# Binding the Strands of a DUF3617 Protein

A tyrosine sits on the strands that form the binding site of this target, a DUF3617 family protein from an unclassified Erythrobacter, offering a ring for packing and a hydroxyl for hydrogen bonding. Every structure and binding effect described here is computed rather than measured.

Target sequence: MLRTGTTSTRSSGRLRSGAIGAAIAALALVSPVRAAAPELGKLQPLQSGMWEVRDRETKATSRICLRSGTELIRLRHRSNGPCKSYLIEDGPSRVAVQYSCSKSGYGLTTIRRESSTLVQLTSEGMSNGQPFSFSVEARRTGGC

Starting minibinder, 69 residues: QDILDREGLFEIVIYDKNGEEEARMPSRMSLRQLANLYKQLKEDGNHVIASGEYSPEELEKILEELIKQ

Backbone model:
Amino acid sequence: MLRTGTTSTRSSGRLRSGAIGAAIAALALVSPVRAAAPELGKLQPLQSGMWEVRDRETKATSRICLRSGTELIRLRHRSNGPCKSYLIEDGPSRVAVQYSCSKSGYGLTTIRRESSTLVQLTSEGMSNGQPFSFSVEARRTGGC
Amino acid sequence: QDILDREGLFEIVIYDKNGEEEARMPSRMSLRQLANLYKQLKEDGNHVIASGEYSPEELEKILEELIKQ
């Protein structure tokens, strides 16, 4: 083994001794860099773009430009200042996130990912003194 | 059907690694969800105090037992 290099998930190599291979090979086994959505934990990625959010009960729709996907966590607190969030279920197809925006309120949001373009979401909590509880389907419809 | 999956209303207070209050809110969740929160935050060095139908002391004992499993 002669050559050591850093590659994403494949090595193009030979079975000859390489100068740097052993040290860098251990680092090459590190998991891929996650998409920038730490509040969603292990949830598999969602495509960025324009998403339509349809309330399951009222059929009301709205649109949201999704970047990292964390915009879905606080649909009733989208414009609020700093919030804290806590993962209480953390899986590849499902997360549950408890969040607090201090005096502006709080919520518990569950996201079930059906595909990179489709999620089912429930959220309940309090926003500026008003209780909320809703269930929506969110689907990517295009670019922003 | 487990009692762990029955939802209850809890008052949840989360303290950061320095012992300062980071968040406080009521939340409707199951004991299983609360145990997941408790375990994950404890692993991260945070501390969670919760109360509801049980006192904070009783709930701490319950949660500590649940996360040992």
């Amino acid at each position: 083994m002669l050559r050591t290099g850093t590659t994403s998930t494949r090595s193009s190599g030979r079975l000859r001794s390489g100068a740097i291979g052993a040290a860098i090979a251990a680092l090459a086994l590190v998991s891929p860099v996650r998409a920038a959505a730490p509040e969603l934990g292990k949830l598999q990625p969602l495509q960025s773009g324009m998403w339509e959010v349809r309330d399951r009960e009222t059929k009301a729709t709205s649109r949201i430009c999704l970047r990292s996907g964390t915009e879905l966590i606080r649909l009733r607190h989208r414009s609020n200042g700093p919030c804290k969030s806590y993962l209480i279920e953390d899986g590849p197809s499902r997360v549950a996130v408890q969040y607090s925006c201090s005096k502006s309120g709080y919520g518990l949001t569950t996201i079930r990912r059906e595909s990179s373009t489709l999620v089912q979401l429930t959220s309940e909590g309090m926003s500026n003194g008003q209780p909320f509880s809703f269930s929506v389907e969110a689907r990517r419809t295009g670019g922003c | 059907q487990d009692i762990l999956d029955r939802e209850g209303l809890f008052e949840i207070v989360i303290y950061d690694k320095n012992g300062e209050e980071e968040a406080r809110m009521p939340s409707r969740m199951s004991l299983r969800q609360l145990a997941n929160l408790y375990k994950q935050l404890k692993e991260d060095g945070n501390h969670v105090i919760a109360s509801g139908e049980y006192s904070p002391e009783e709930l701490e004992k319950i949660l500590e037992e649940l996360i040992k499993q």

That tyrosine, Tyr86, initially touches the binder's Ile14, Glu22, Ala23, Met25, Leu37 and Leu41. The binder's second strand also reaches target Gln98 and Tyr106, while its first helix meets target Ile88 and Glu89. Each design applies its edits to the best design so far, and only improvements carry forward.

## The second strand and first helix

What does R28F, on the second strand, do? Predicted affinity stays about the same. Arginine and phenylalanine alike only graze target Leu108 and Glu124.

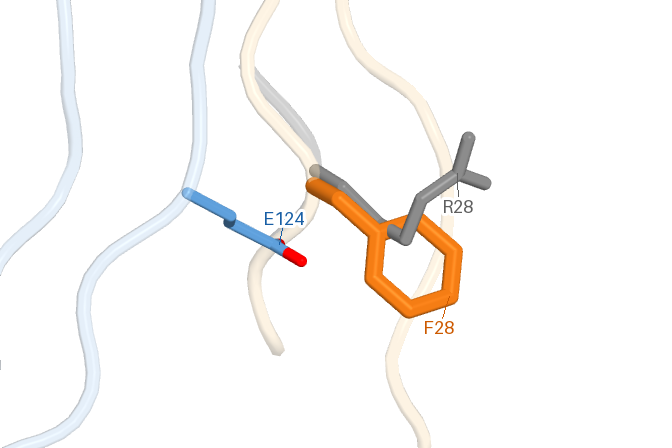
R28F beside Glu124, with the old side chain gray, the new one orange and the target blue. Here and below, any dashes link polar atoms that lie close in one sampled model; the text goes by what most predictions agree on, which may be fewer bonds.

How does the first helix take L37D? The edit is expected to hurt badly. Leucine packs against target Tyr86 and Ile88, whereas the aspartate design has no reliable placement, probably because burying a charge there is costly.

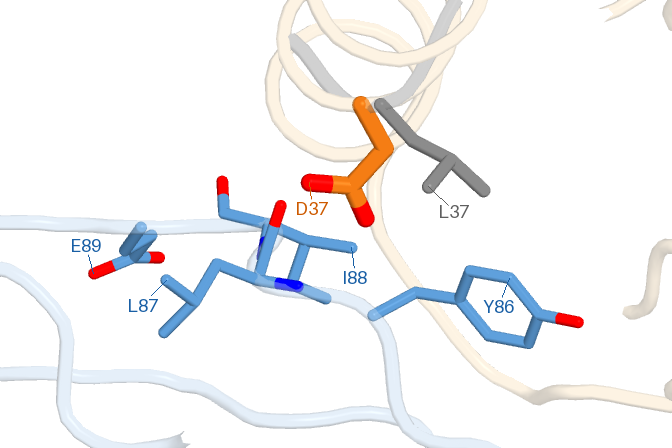
L37D laid onto the earlier pose, with target Tyr86, Leu87, Ile88 and Glu89.

What about Q33V with L41F, on the same helix? This design is a far poorer predicted binder and cannot be placed with confidence. Beforehand, Gln33 touches target Ile88 and hydrogen-bonds to Glu89, while Leu41 rests on target Tyr86. Either lost polarity or added bulk could be responsible.

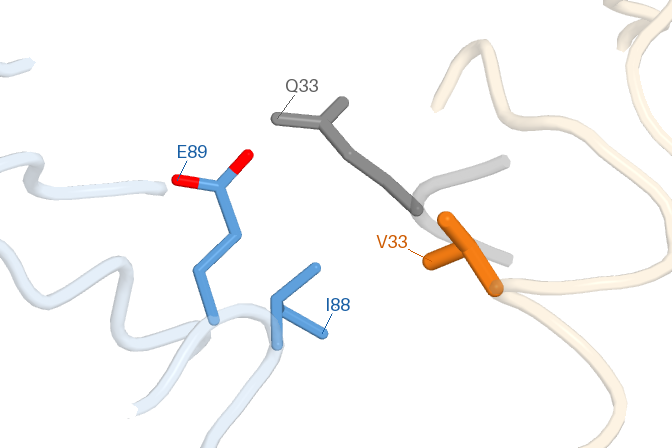
Q33V with target Ile88 and Glu89.

How do the strand edits E22D and M25L fare? They are predicted to destabilize the complex greatly. Glu22 touches target Lys84 and hydrogen-bonds to Tyr86, but the shorter aspartate only brushes target Ser102. Leu25 keeps methionine's packing on target Gln98 and Tyr106, yet both it and binder Ile14 lose Tyr86. Neither edit can be singled out.

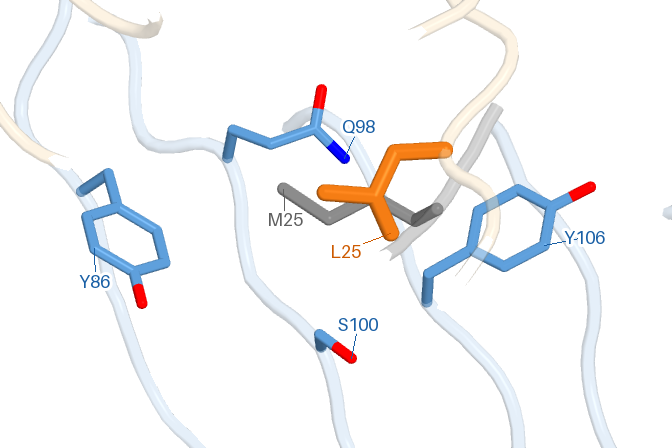
M25L with target Tyr86, Gln98, Ser100 and Tyr106.

## The helix edge and positions beyond it

Does D44E, on the first helix, matter? It is expected to help, and it carries forward. Neither side chain contacts the target steadily here. Binder Arg28 gains a salt bridge to target Glu124, but no local contact explains the improvement.

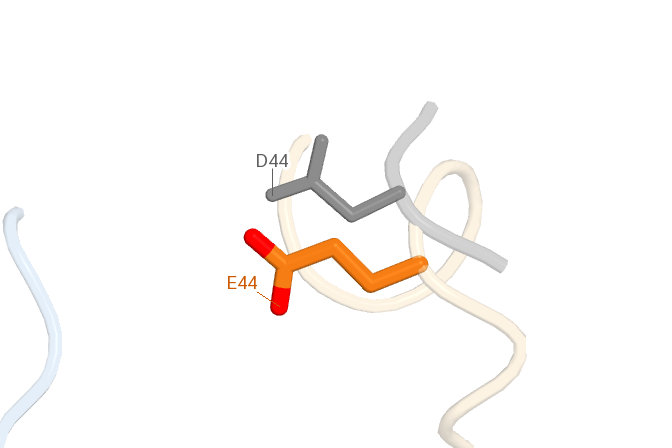
D44E, with no target residue close enough to draw.

What follows from L4Y in a loop and A50V on the third strand? The design is a better predicted binder, so both edits stay. Neither position touches the target steadily, before or after, suggesting an indirect effect. Binder Leu37 gains packing on target Gln98, while target Tyr86 gains packing from Gln40 and a hydrogen bond from Glu44. Meanwhile, binder Ile14 leaves Tyr86, and Glu22 loses its hydrogen bond there and its packing on target Lys84.

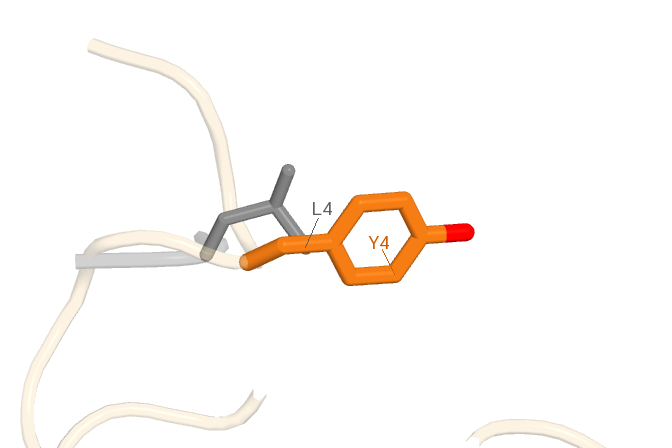
L4Y, with no target residue within drawing range.

What if the helix then takes E44L? This is expected to reduce affinity sharply. Glu44 packs and hydrogen-bonds with target Tyr86, whereas leucine makes no lasting contact, so the polar tip probably matters. Binder Met29 and Leu37 also lose target Leu108 and Gln98, respectively.

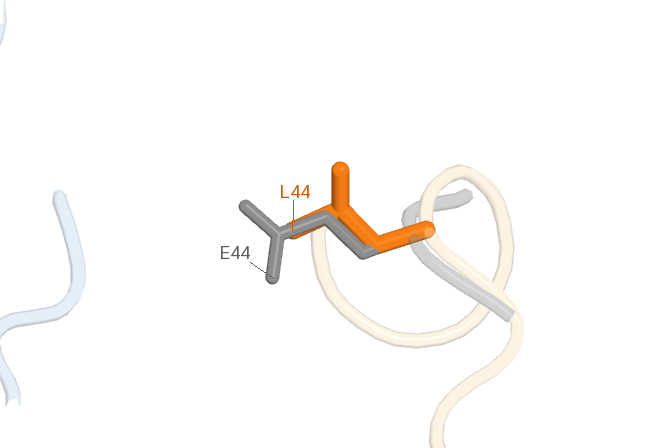
E44L, with the old binder laid onto the new pose and no target residue near enough to draw.

## From Tyr106 across to Ile88 on the target

How does P26N affect the second strand? It is predicted to stabilize the complex and joins the best design so far. Proline's packing on target Tyr106 gives way to a hydrogen bond from the binder's backbone. Proline lacks an amide hydrogen and restricts the backbone, so removing it may permit this bond.

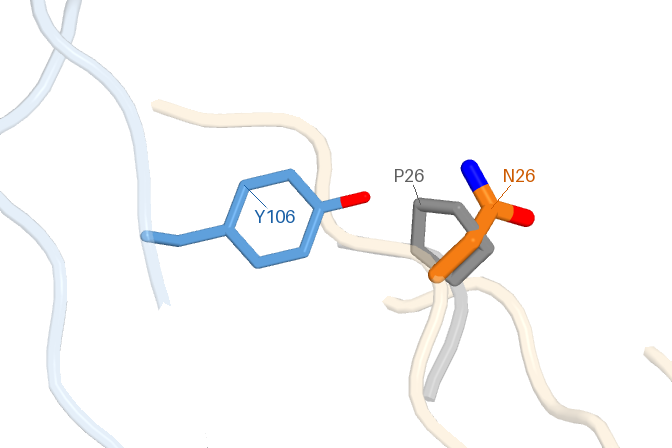
P26N with target Tyr106.

And M25N next door? A far poorer predicted binder results. Methionine lies against target Gln98 and Tyr106. Asparagine still touches Gln98 and adds a hydrogen bond to it, which apparently cannot make up for losing the tyrosine.

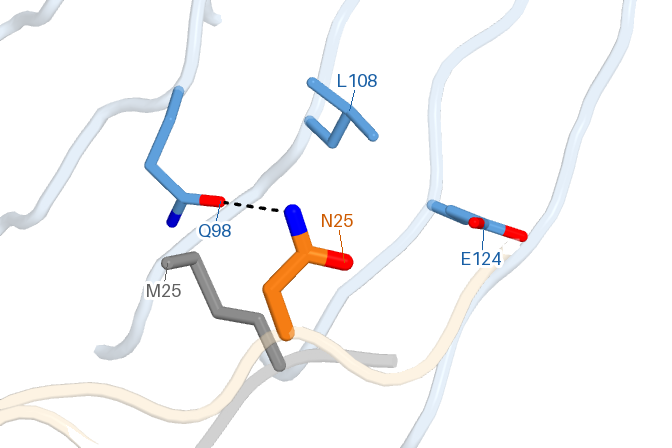
M25N, with the old binder laid onto the new pose, beside target Gln98, Leu108 and Glu124.

What do Q33I and L37A do in the helix? Expected affinity drops steeply, and no dependable pose emerges. Isoleucine cannot make glutamine's hydrogen bond to target Glu89, and alanine is probably too short to replace leucine against target Tyr86, Ile88 and Gln98. Their separate costs are unknown.

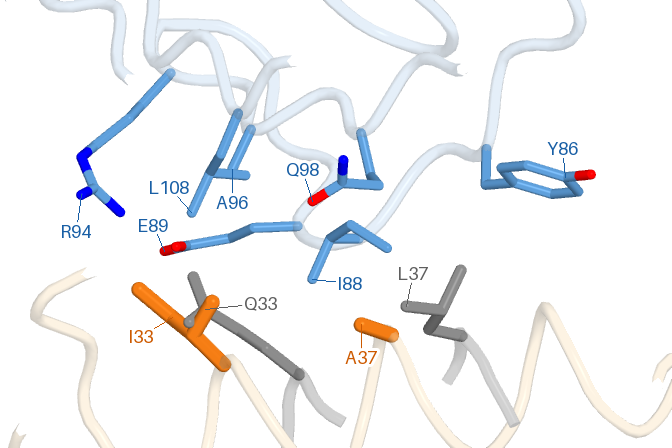
Q33I and L37A with target residues including Tyr86, Ile88, Glu89 and Gln98.

How does M25E on the strand combine with Q40N on the helix? The pair is expected to hurt severely, leaving the binder's placement uncertain. Glutamate puts a charge where methionine meets target Gln98 and Tyr106. Asparagine shortens a side chain that touches target Tyr86 and hydrogen-bonds to the Leu87 backbone. Either change could contribute.

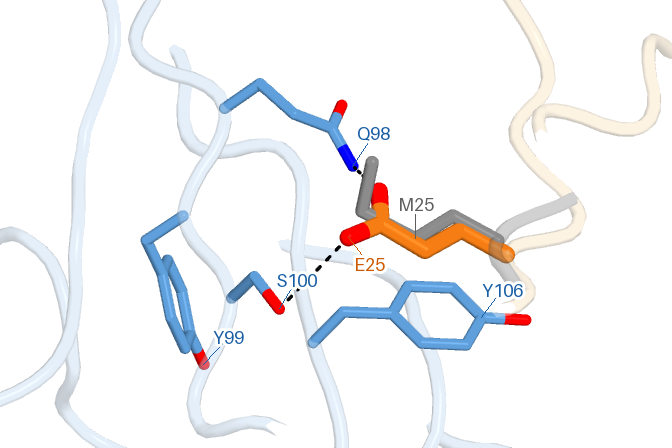
M25E with target Gln98, Tyr99, Ser100 and Tyr106.

What happens when L37G removes a helix side chain? The predicted complex is strongly destabilized. Leucine's packing on target Tyr86, Ile88 and Gln98 dwindles to glancing contact with Leu87 and Ile88. Binder Glu44 loses Tyr86, although Glu22 regains target Lys84. Glycine probably leaves a cavity and may loosen the helix.

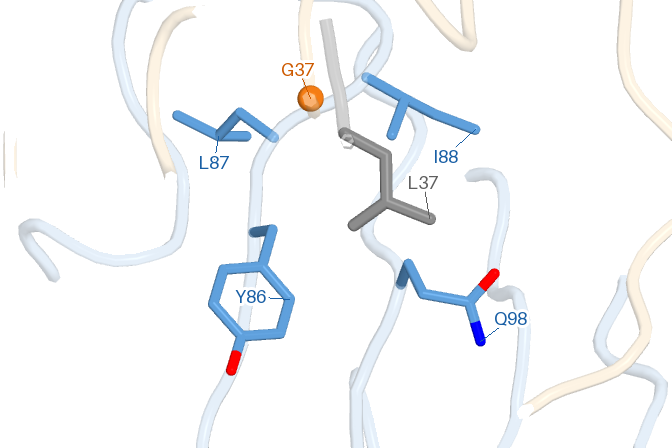
L37G with target Tyr86, Leu87, Ile88 and Gln98.

## Around the target's Gln98

What is the effect of S27V on the second strand? Expected affinity hardly moves, so serine stays. Its hydrogen bond to target Gln98 becomes a faint touch with valine, a loss perhaps offset by a salt bridge gained between binder Arg28 and target Glu124.

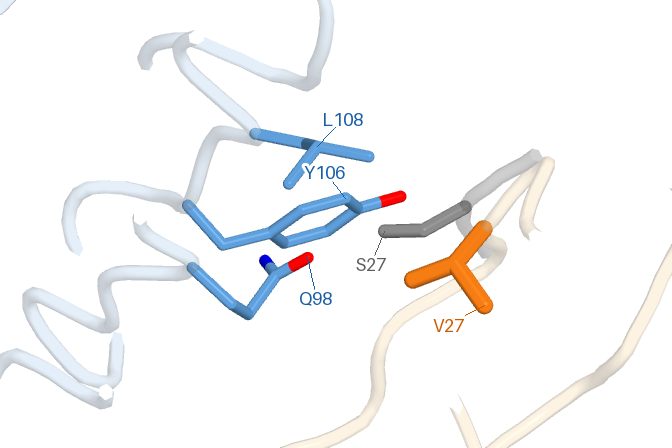
S27V with target Gln98, Tyr106 and Leu108.

How does the strand respond to M25R? The design is a much poorer predicted binder. Arginine meets target Gln98 and Tyr106 as methionine does, so the contacts do not explain the drop. Partly burying a charge might.

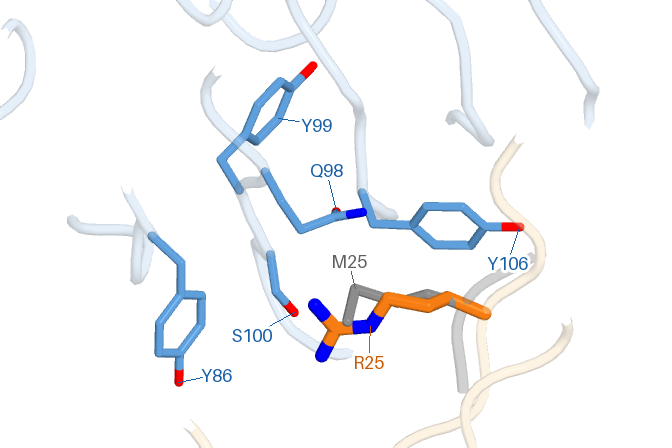
M25R with target Tyr86, Gln98, Tyr99, Ser100 and Tyr106.

Does the neighboring edit N26F change anything? It is predicted to be roughly neutral, and asparagine remains. Both residues hydrogen-bond to target Tyr106 through their backbone, suggesting that the side chain matters little.

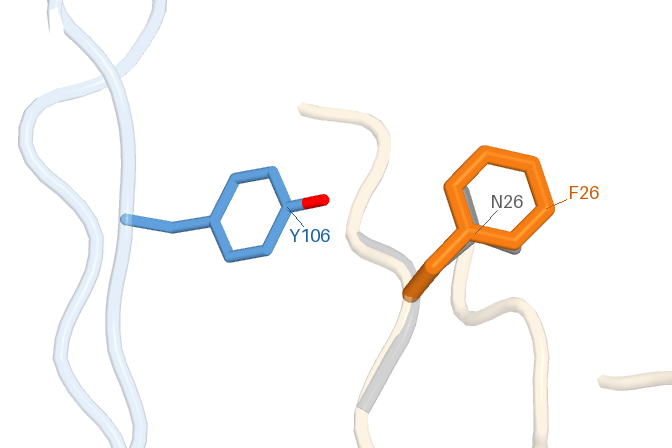
N26F with target Tyr106.

What comes of pairing M25F and M29S on this strand? Together they are expected to reduce affinity greatly. Phenylalanine retains target Gln98 and Tyr106 and adds Ser100. Serine gives up methionine's packing on target Ile88 and Leu108, merely skimming the latter. That loss may matter, but so may the rigid ring.

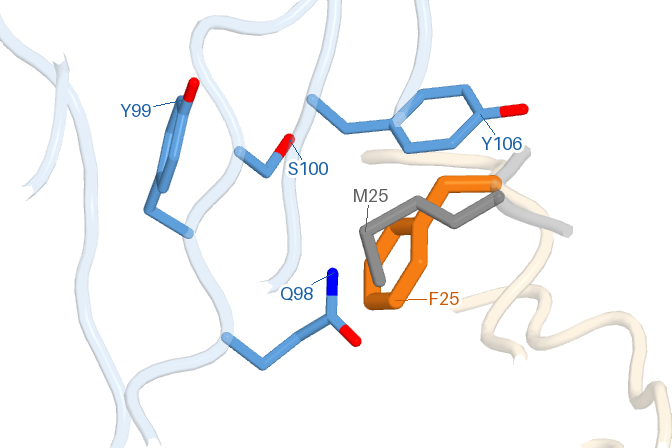
M25F with target Gln98, Tyr99, Ser100 and Tyr106.

How do Q33F and L41F suit the helix? They are predicted to destabilize the complex severely, and no convincing pose is found. Gln33's hydrogen bond to target Glu89 becomes impossible, and the rings may crowd target Ile88 and Tyr86, where Gln33 and Leu41 sit. L41F is never tried alone, so its share is unclear.

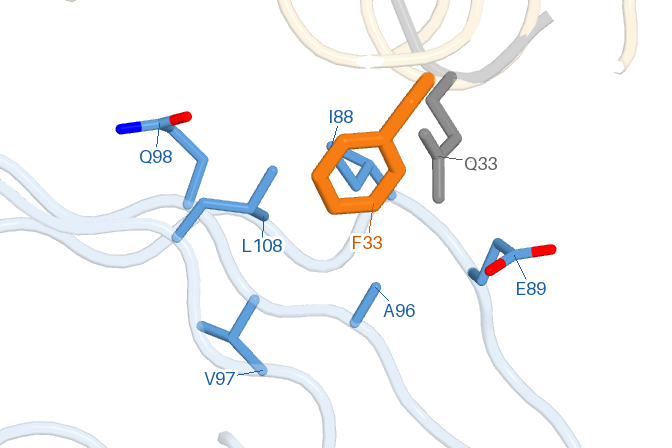
Q33F laid onto the earlier pose, with target residues including Ile88, Glu89 and Gln98.

What does the strand edit M25Y do? It is expected to hurt, though less than M25N or M25R. Tyrosine keeps the packing on target Gln98 and Tyr106 and adds Ser100, so lost contacts are no explanation. Flexible methionine may simply fit better.

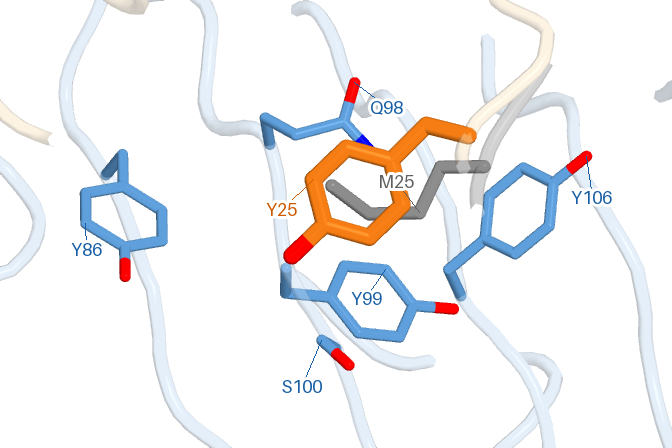
M25Y with target Tyr86, Gln98, Tyr99, Ser100 and Tyr106.

## The whole interface

The best design overall carries L4Y, P26N, D44E and A50V, and is a far better predicted binder than the start, with a confidently modelled interface.

Final sequence: QDIYDREGLFEIVIYDKNGEEEARMNSRMSLRQLANLYKQLKEEGNHVIVSGEYSPEELEKILEELIKQ

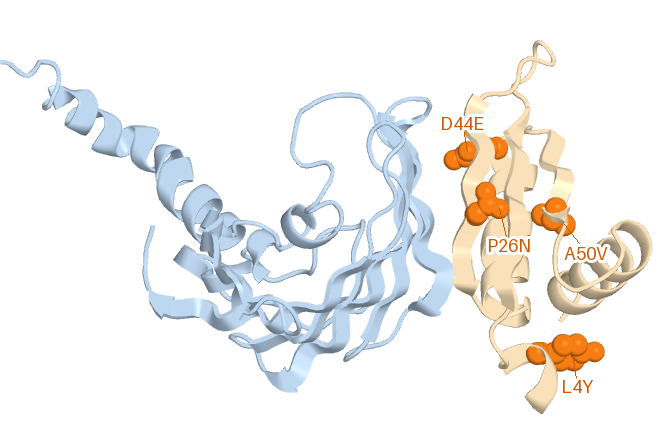
The final complex, with the target pale blue, the binder pale orange and side chains that differ from the start as orange spheres.

On the binder's helix, the predictions favor leucine at 37, covering target Tyr86, Ile88 and Gln98, and glutamate at 44, which hydrogen-bonds to Tyr86 and, like binder Glu22, ends up in a salt bridge with target Lys84. On the strand, they favor flexible, uncharged methionine at 25 against target Gln98 and Tyr106, and a backbone at 26 free to hydrogen-bond with Tyr106. Positions 27 and 28 tolerate the edits tried.

Evidence from paired edits is less specific, but supports keeping the binder's nonpolar Met29 and Leu41 and its long, polar Glu22, Gln33 and Gln40. The predictions argue against charge or a cavity at 37, leucine at 44, and short polar, charged or aromatic side chains at 25.